The target is a DUF3775 domain-containing protein from Chromatiaceae.

Target sequence: MLHIRLEALCFIIAKAREFQAKEGVVIPESPENPSDDWAMQVLADHGNDYSVREIQDTLAEFNGRQRAELIALMWLGRGDYDIEEWEVAVDDALGDLSVRAAEYLLAHPMVSDYLEEGLIAHGYYCNE

Starting minibinder sequence: NKEREYALAYIIFIYKELISMLGKFIYWRYNPSSSRRKVARAYRTAVTLYRILLRQIEKFLAMQ

This is the structural model for those sequences.
Amino acid sequence: MLHIRLEALCFIIAKAREFQAKEGVVIPESPENPSDDWAMQVLADHGNDYSVREIQDTLAEFNGRQRAELIALMWLGRGDYDIEEWEVAVDDALGDLSVRAAEYLLAHPMVSDYLEEGLIAHGYYCNE
Amino acid sequence: NKEREYALAYIIFIYKELISMLGKFIYWRYNPSSSRRKVARAYRTAVTLYRILLRQIEKFLAMQ
């Protein structure tokens, strides 16, 4: 069961699609720690992007479970899990990933398509 | 430099995503229980990831 409102999910999907359509190459500036935080670097390079900021603001209102559900939704749409494994996927997304959910999700160039497919697996659709 | 290092890390990330998706495509394509939709989506996703990968490699090489 999803604990995020459908309207919020559809907003995130639309904004992720806008962000991905704007630029193909993300070239990070000098990062604080280059060995393991390249996803943070992607967002640092686009900190002023309107679509990125709207997603960050939306996720700031989410609790830890809701952020984990968003990550799990992408994994479900990507085909890493079947719908019967939903609670396992959410549990796997809790922790460090859910803390940095916006950075993690937006690093994936196909994230909007994955989230939409994850919604379809739950029986929901966004209007275009 | 760090810019090139991160660009290369991103290429590797996309490459891993592509390889994983190709694995899913192959597994579902040859599994009689898999839906045609799953197979078709995996294929389209893999093609898109491949095109993104090529563009990122091209841009990396232009960085010198």
């Amino acid at each position: 069961m999803l604990h995020i409102r459908l309207e919020a999910l559809c907003f995130i999907i639309a904004k992720a699609r806008e962000f991905q359509a704007k630029e193909g190459v993300v070239i990070p500036e000098s990062p604080e720690n280059p060995s393991d935080d390249w996803a943070m670097q992607v967002l640092a390079d686009h900190g002023n992007d309107y679509s990125v900021r709207e997603i960050q603001d939306t996720l700031a209102e989410f609790n830890g479970r809701q952020r984990a559900e968003l990550i799990a939704l992408m994994w479900l749409g990507r085909g890493d899990y079947d719908i019967e494994e939903w609670e396992v996927a959410v549990d796997d997304a809790l922790g460090d990933l859910s803390v940095r959910a916006a950075e993690y999700l937006l690093a994936h160039p196909m994230v909007s398509d994955y989230l939409e497919e994850g919604l379809i697996a739950h029986g929901y659709y966004c209007n275009e | 430099n760090k810019e090139r290092e991160y660009a290369l890390a991103y290429i590797i990330f996309i490459y891993k995503e592509l390889i994983s998706m190709l694995g899913k495509f192959i597994y579902w394509r040859y599994n009689p229980s898999s839906s045609r939709r799953k197979v078709a989506r995996a294929y389209r996703t893999a093609v898109t990831l491949y095109r993104i990968l090529l563009r990122q490699i091209e841009k990396f090489l232009a960085m010198q």

All structures and effects here are computed rather than measured, and rest on a model's assessment of the predicted interface.

## Mutant 1

The combination of Y10F, E17V and T48I is a predicted loss for binding. In the starting binder, Tyr10 on the first helix rests against target Trp38, while Glu17 forms a salt bridge with target Arg78 and a hydrogen bond with target His108. On the second helix, Thr48 touches target Met110. The mutant cannot be placed reliably, but valine cannot make the polar bonds of glutamate, which may contribute.

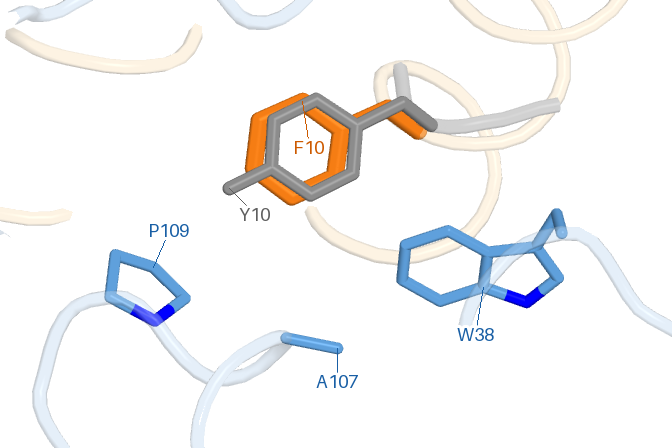
Y10F near target Trp38, Ala107 and Pro109, with the old side chain in gray, the new one in orange and target residues in blue. Dashes in these pictures mark polar contacts in a single prediction; the text follows the consensus of the predictions, so the two can differ.

## Mutant 2

When K2H and Y10V are introduced into the running best, still the starting design, predicted binding is greatly weakened. Binder Lys2 only grazes target Pro31, so removing the Tyr10 ring from target Trp38 seems the likelier cause, although no dependable bound structure emerges to confirm it.

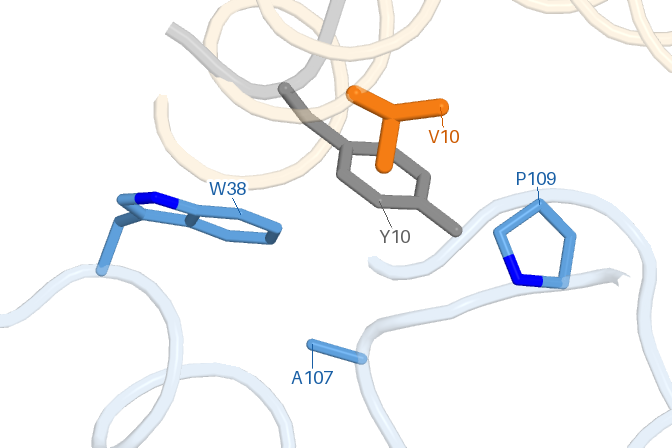
Y10V near target Trp38, Ala107 and Pro109.

## Mutant 3

According to the model, F13L, R41K and R55W greatly weaken the interface. Beforehand, binder Phe13 lies against target Trp38 and His108, Arg41 pairs with target Glu117, and Arg55 has no consistent partner. The new contacts are uncertain. Leucine remains hydrophobic and lysine remains positive, so side-chain shape may matter, though the added tryptophan could also be responsible.

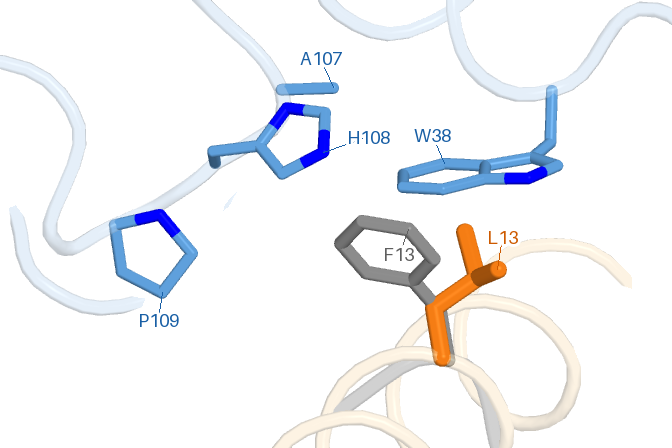
F13L near target Trp38, His108 and Pro109.

## Mutant 4

Together, S33K, T45F and L61E are a large predicted gain for binding. On the binder's second helix, Thr45 touches target Met110 and Tyr114; Phe45 keeps these contacts and extends to target Asp113 and Glu117. Binder positions 33, in the loop, and 61 make no lasting contact before or after. The broad ring plausibly covers the target helix better than a small threonine can, although its effect is not isolated. All three replacements are carried forward.

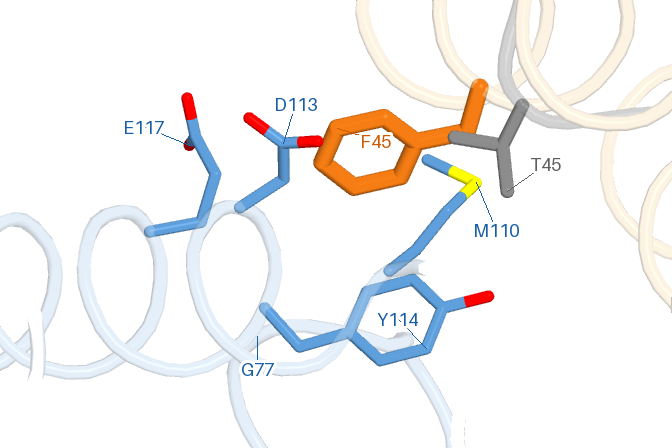
T45F among target Met110, Asp113, Tyr114 and Glu117.

## Mutant 5

When F45I, L49V and K59R enter the running best, modelled binding falls sharply, and the binder sits differently on the target. Binder Ile45 meets target Gly79 instead of the helical patch that Phe45 covers. Leu49 rests on target Met110, whereas Val49 merely brushes target Tyr114. Lys59 bonds to both the backbone and the carboxylate of target Glu23, but Arg59 lies near the like charge of target Arg17. The smaller hydrophobic side chains may no longer hold the second helix in place.

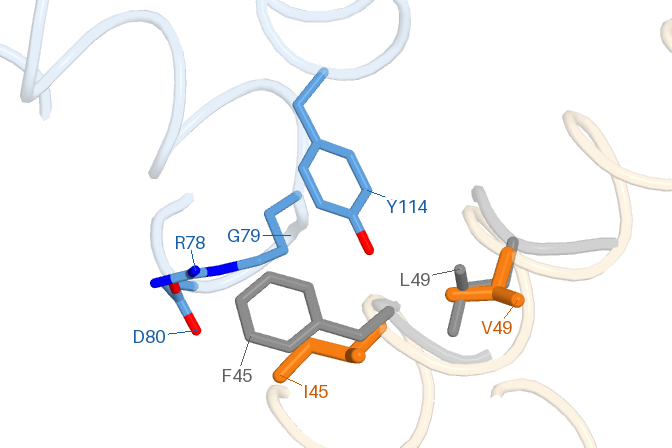
F45I and L49V with target Arg78, Gly79, Asp80 and Tyr114.

## Mutant 6

The model indicates that Y10M, W28L and K59N severely weaken the interface. In the running best, binder Tyr10 contacts target Ile27 and shares a backbone hydrogen bond with target Pro28, Trp28 covers target Gly79, and Lys59 pairs with target Glu23. The mutant's position is unresolved. Glycine leaves its backbone accessible to a flat ring, so lost aromatic packing may matter alongside the lost charge.

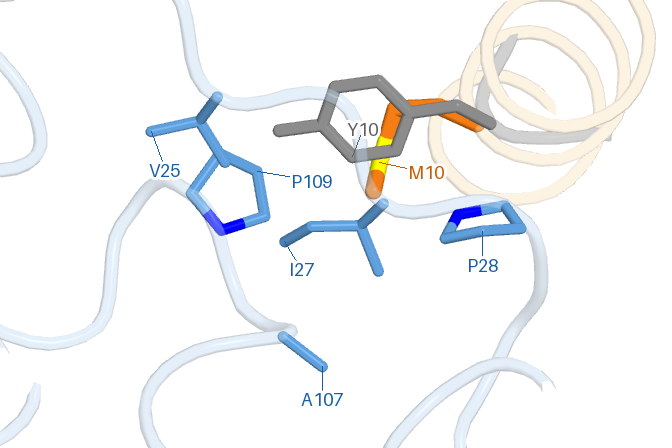
Y10M near target Val25, Ile27, Pro28 and Pro109.

## Mutant 7

The set Y6A, M21Q and F45Q is a large computed loss for binding. Binder Tyr6 touches target Pro28 and hydrogen-bonds to target Gln41, while Ala6 reaches only target Ile27 and Pro28. Met21 skims target Arg78 and Tyr114, and Gln21 instead bonds to the Arg78 backbone. Gln45 retains target Met110 and Tyr114 and bonds to the backbone of target Gly77, but gives up Asp113 and Glu117. The new hydrogen bonds apparently do not compensate for the missing rings.

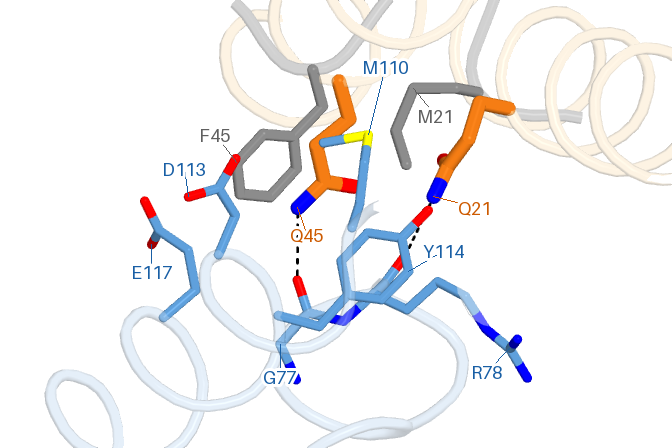
F45Q and M21Q with target Gly77, Arg78, Met110 and Tyr114.

## Mutant 8

When M21Q, R37Y and T48K are introduced into the running best, predicted binding is improved. Binder Gln21 again bonds to the backbone of target Arg78, this time with Tyr6 and Phe45 retained. Tyr37 hydrogen-bonds to target Glu117, whereas Arg37 has no regular partner. Lys48 preserves the contact of threonine with target Met110 and adds a salt bridge to target Asp113, as suits a hydrocarbon chain with a charged tip.

Elsewhere, binder Phe13 gains target Pro28 and Pro109, which binder Tyr6 and Ile52 respectively release, and binder Lys24 no longer sits close to the positive target Arg78. Any of these changes may contribute, and all three replacements are kept.

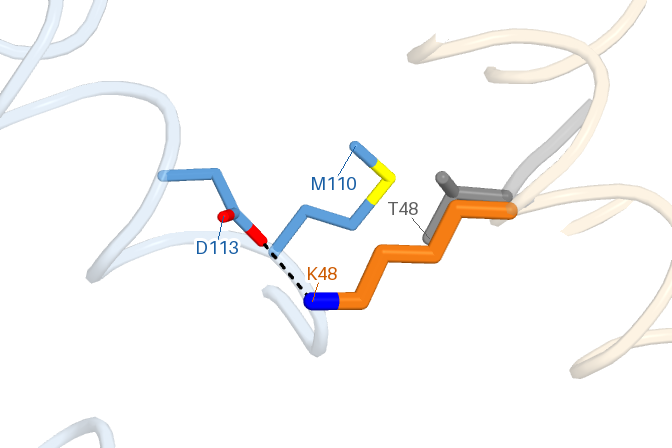
T48K beside target Met110 and Asp113.

## Mutant 9

In the model, F45V and L49V greatly weaken the interface. Binder Phe45 and Leu49 both lie against target Met110, and the ring also spans target Asp113, Tyr114 and Glu117. No reliable arrangement is found for the mutant. Valine is shorter and less favorable in a helix, so both packing and helical stability may suffer.

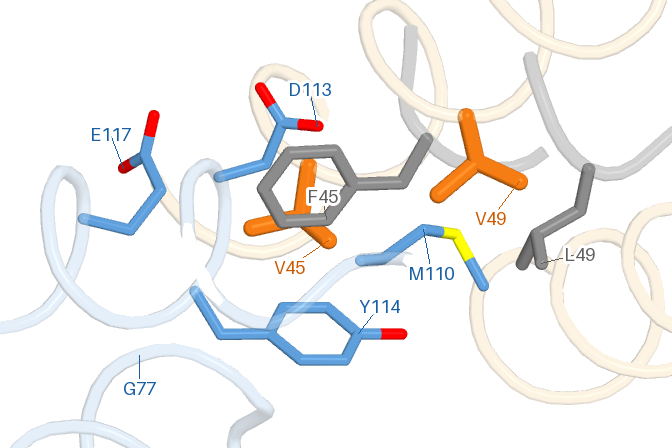
F45V and L49V with target Met110, Asp113, Tyr114 and Glu117.

## Mutant 10

Combining F13Y, Q21Y and K24Y gives a large predicted loss for binding. In the running best, binder Phe13 sits among target Pro28, Pro31, His108 and Pro109. Gln21 bonds to the backbone of target Arg78, and Lys24 lies across target Gly79 to pair with Asp80. Where the tyrosines settle is unclear, but they remove a complementary charge and add bulk that may fit poorly.

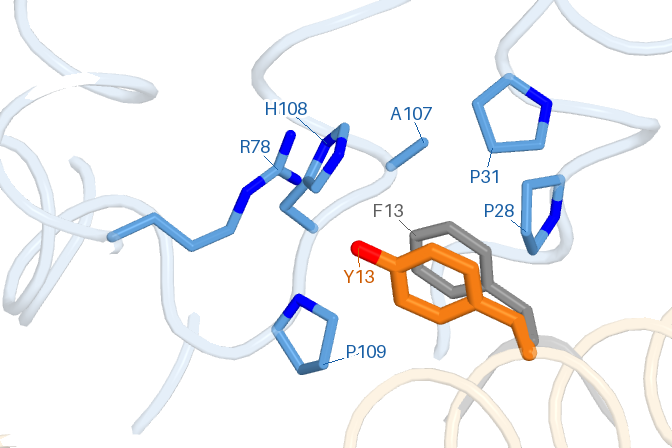
F13Y near target Pro28, Pro31, His108 and Pro109.

## Mutant 11

With A9M, Y10I and F13Q added to the running best, computed binding is weakened and the binder shifts. Binder Ala9 lightly touches target Pro28, but Met9 finds no stable partner. Position 10 exchanges target Val26, Pro28 and Pro109 for Val25 and Ile27. Gln13 trades the proline-rich surroundings of the ring for a hydrogen bond to the backbone of target Ala107. Binder Trp28 also leaves target Gly79, and Arg41 loses its salt bridge to target Glu117, suggesting that this end of the first helix helps position the whole binder.

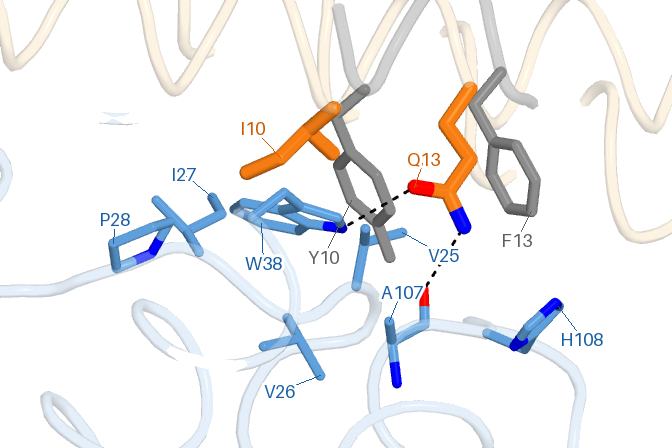
F13Q and Y10I with target Val25, Ile27, Ala107 and His108.

## Mutant 12

The model predicts that R36L and R51E strengthen the interface. Both positions lie on the binder's second helix, and neither engages the target consistently before or after, so the contacts do not explain the gain. Both replacements join the running best.

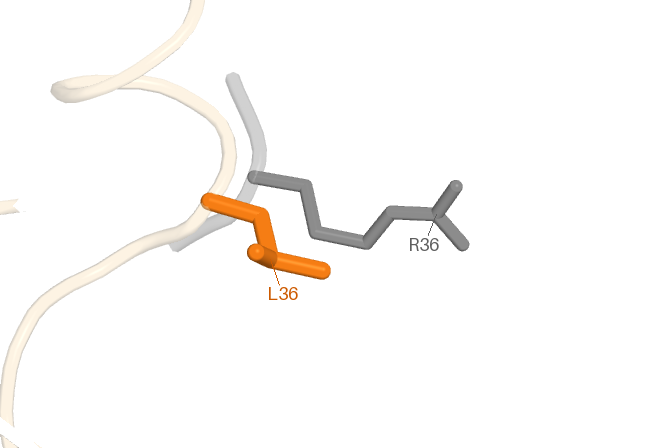
R36L, with no target residue close enough to be drawn.

## Mutant 13

Taken together, F13Y, K48V and R55N are a modelled loss for binding. Binder Phe13 contacts target His108 and Pro109, whereas Tyr13 contacts target Pro31 and Pro109. Val48 still touches target Met110 but lacks the salt bridge of lysine to target Asp113, and Asn55 loses the one that Arg55 now makes with target Glu23. The lost charge pairs offer a reasonable explanation, though the altered ring contacts may contribute.

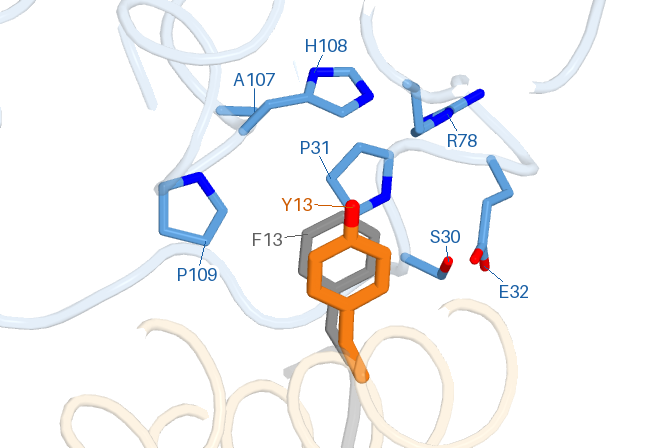
F13Y with target Pro31, His108 and Pro109.

## Mutant 14

When F13V, R44H and L49R are introduced into the running best, binding is expected to be much weaker. The replacements remove the binder's Phe13 ring from target His108 and Pro109, its Arg44 charge from target Glu117, and its Leu49 packing from target Met110. The mutant has no trustworthy placement, but histidine is usually uncharged, and arginine probably suits a hydrophobic contact poorly.

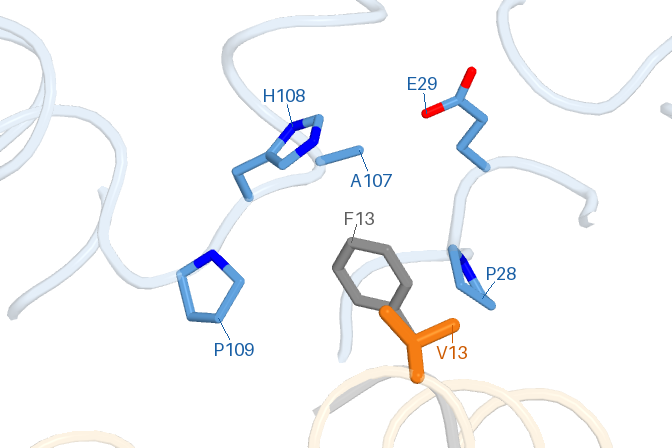
F13V near target Pro28, His108 and Pro109.

## Mutant 15

According to the model, I26Y, Y30R and Y43G leave the interface essentially intact. None of these binder positions, 26 and 30 on the first helix and 43 on the second, holds a target contact in either form, which may explain their tolerance. The replacements are not carried forward.

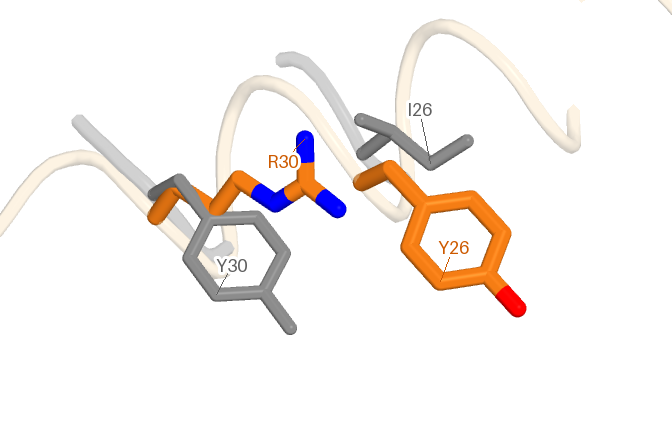
I26Y and Y30R, with no target residue near enough to be shown.

## Mutant 16

The combination of K16M, K38S and L49V is a large predicted loss for binding. Binder position 16 has no regular partner either way. Ser38 loses the salt bridge of lysine to target Asp82, while Val49, like leucine, touches target Met110. Binder Arg41 also loses its salt bridge to target Glu117, and Arg55 its packing against target Glu23. The missing charge and shorter side chain may together loosen the second helix's hold.

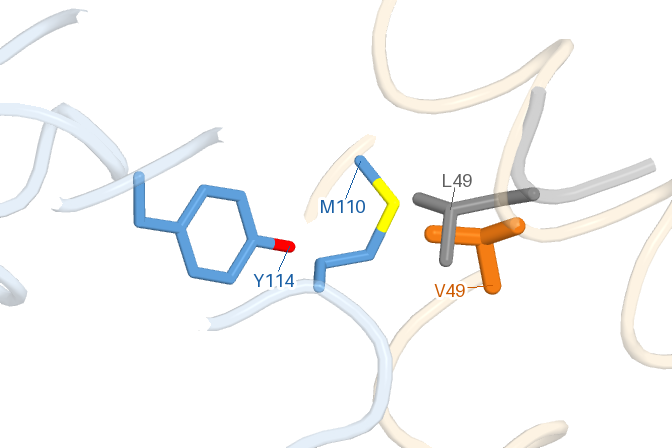
L49V beside target Met110 and Tyr114.

## Mutant 17

When Y10I and Q21D enter the running best, predicted binding is greatly weakened. Binder Tyr10 spans target Val25, Val26 and Pro109, but Ile10 reaches only Val25. Asp21 loses the hydrogen bond of glutamine to the target Arg78 backbone and only grazes target Arg78 and Tyr114. Binder Tyr6 gains target Val42, while Arg55 no longer rests against target Glu23. Both replacements probably lack the necessary reach, and aspartate also lacks the amide donor of glutamine. Neither is kept.

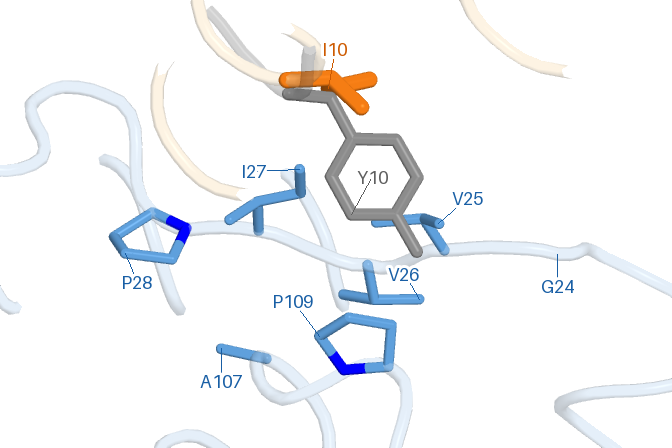
Y10I with target Val25, Val26 and Pro109.

## The resulting design

The best design overall is mutant 12, which carries M21Q, S33K, R36L, R37Y, T45F, T48K, R51E and L61E. Its interface is modelled with confidence, and it is predicted to bind far better than the starting design.

Final sequence: NKEREYALAYIIFIYKELISQLGKFIYWRYNPKSSLYKVARAYRFAVKLYEILLRQIEKFEAMQ

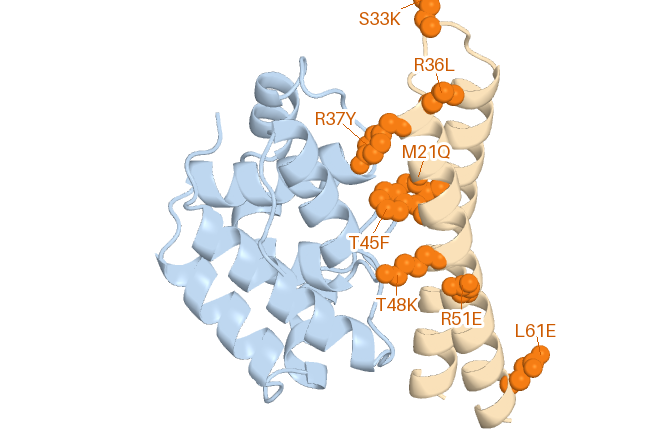
The whole final complex, with the target in pale blue, the binder in pale orange and side chains that differ from the start as orange spheres.

Because replacements always come in groups, the preferences of individual positions remain inferences. The predictions favor large hydrophobic side chains at the main packing sites: binder Phe45 across the target surface from Met110 to Glu117, Leu49 beside it on Met110, and Tyr10 and Phe13 against the target loops bearing Val25, Val26, His108 and Pro109. Binder Tyr6 and Trp28 extend this packing to target Ile27 and Gly79, respectively.

Around these sites, the predictions favor long, positive side chains facing the target's acids: binder Lys24 with Asp80, Lys38 with Asp82, Arg41 and Arg44 with Glu117, Lys48 with Asp113, and Arg55 with Glu23. Binder Glu17 complements target Arg78, while Gln21 and Tyr37 supply hydrogen bonds to the Arg78 backbone and target Glu117. The predictions disfavor shrinking or removing the rings at binder positions 10, 13 and 45, shortening or charging Leu49, and neutralizing the salt bridges. Even exchanges between phenylalanine and tyrosine at positions 10 and 13 appear only in mutants predicted to bind less well, whereas positions 26, 30 and 43 seem to leave room for variation.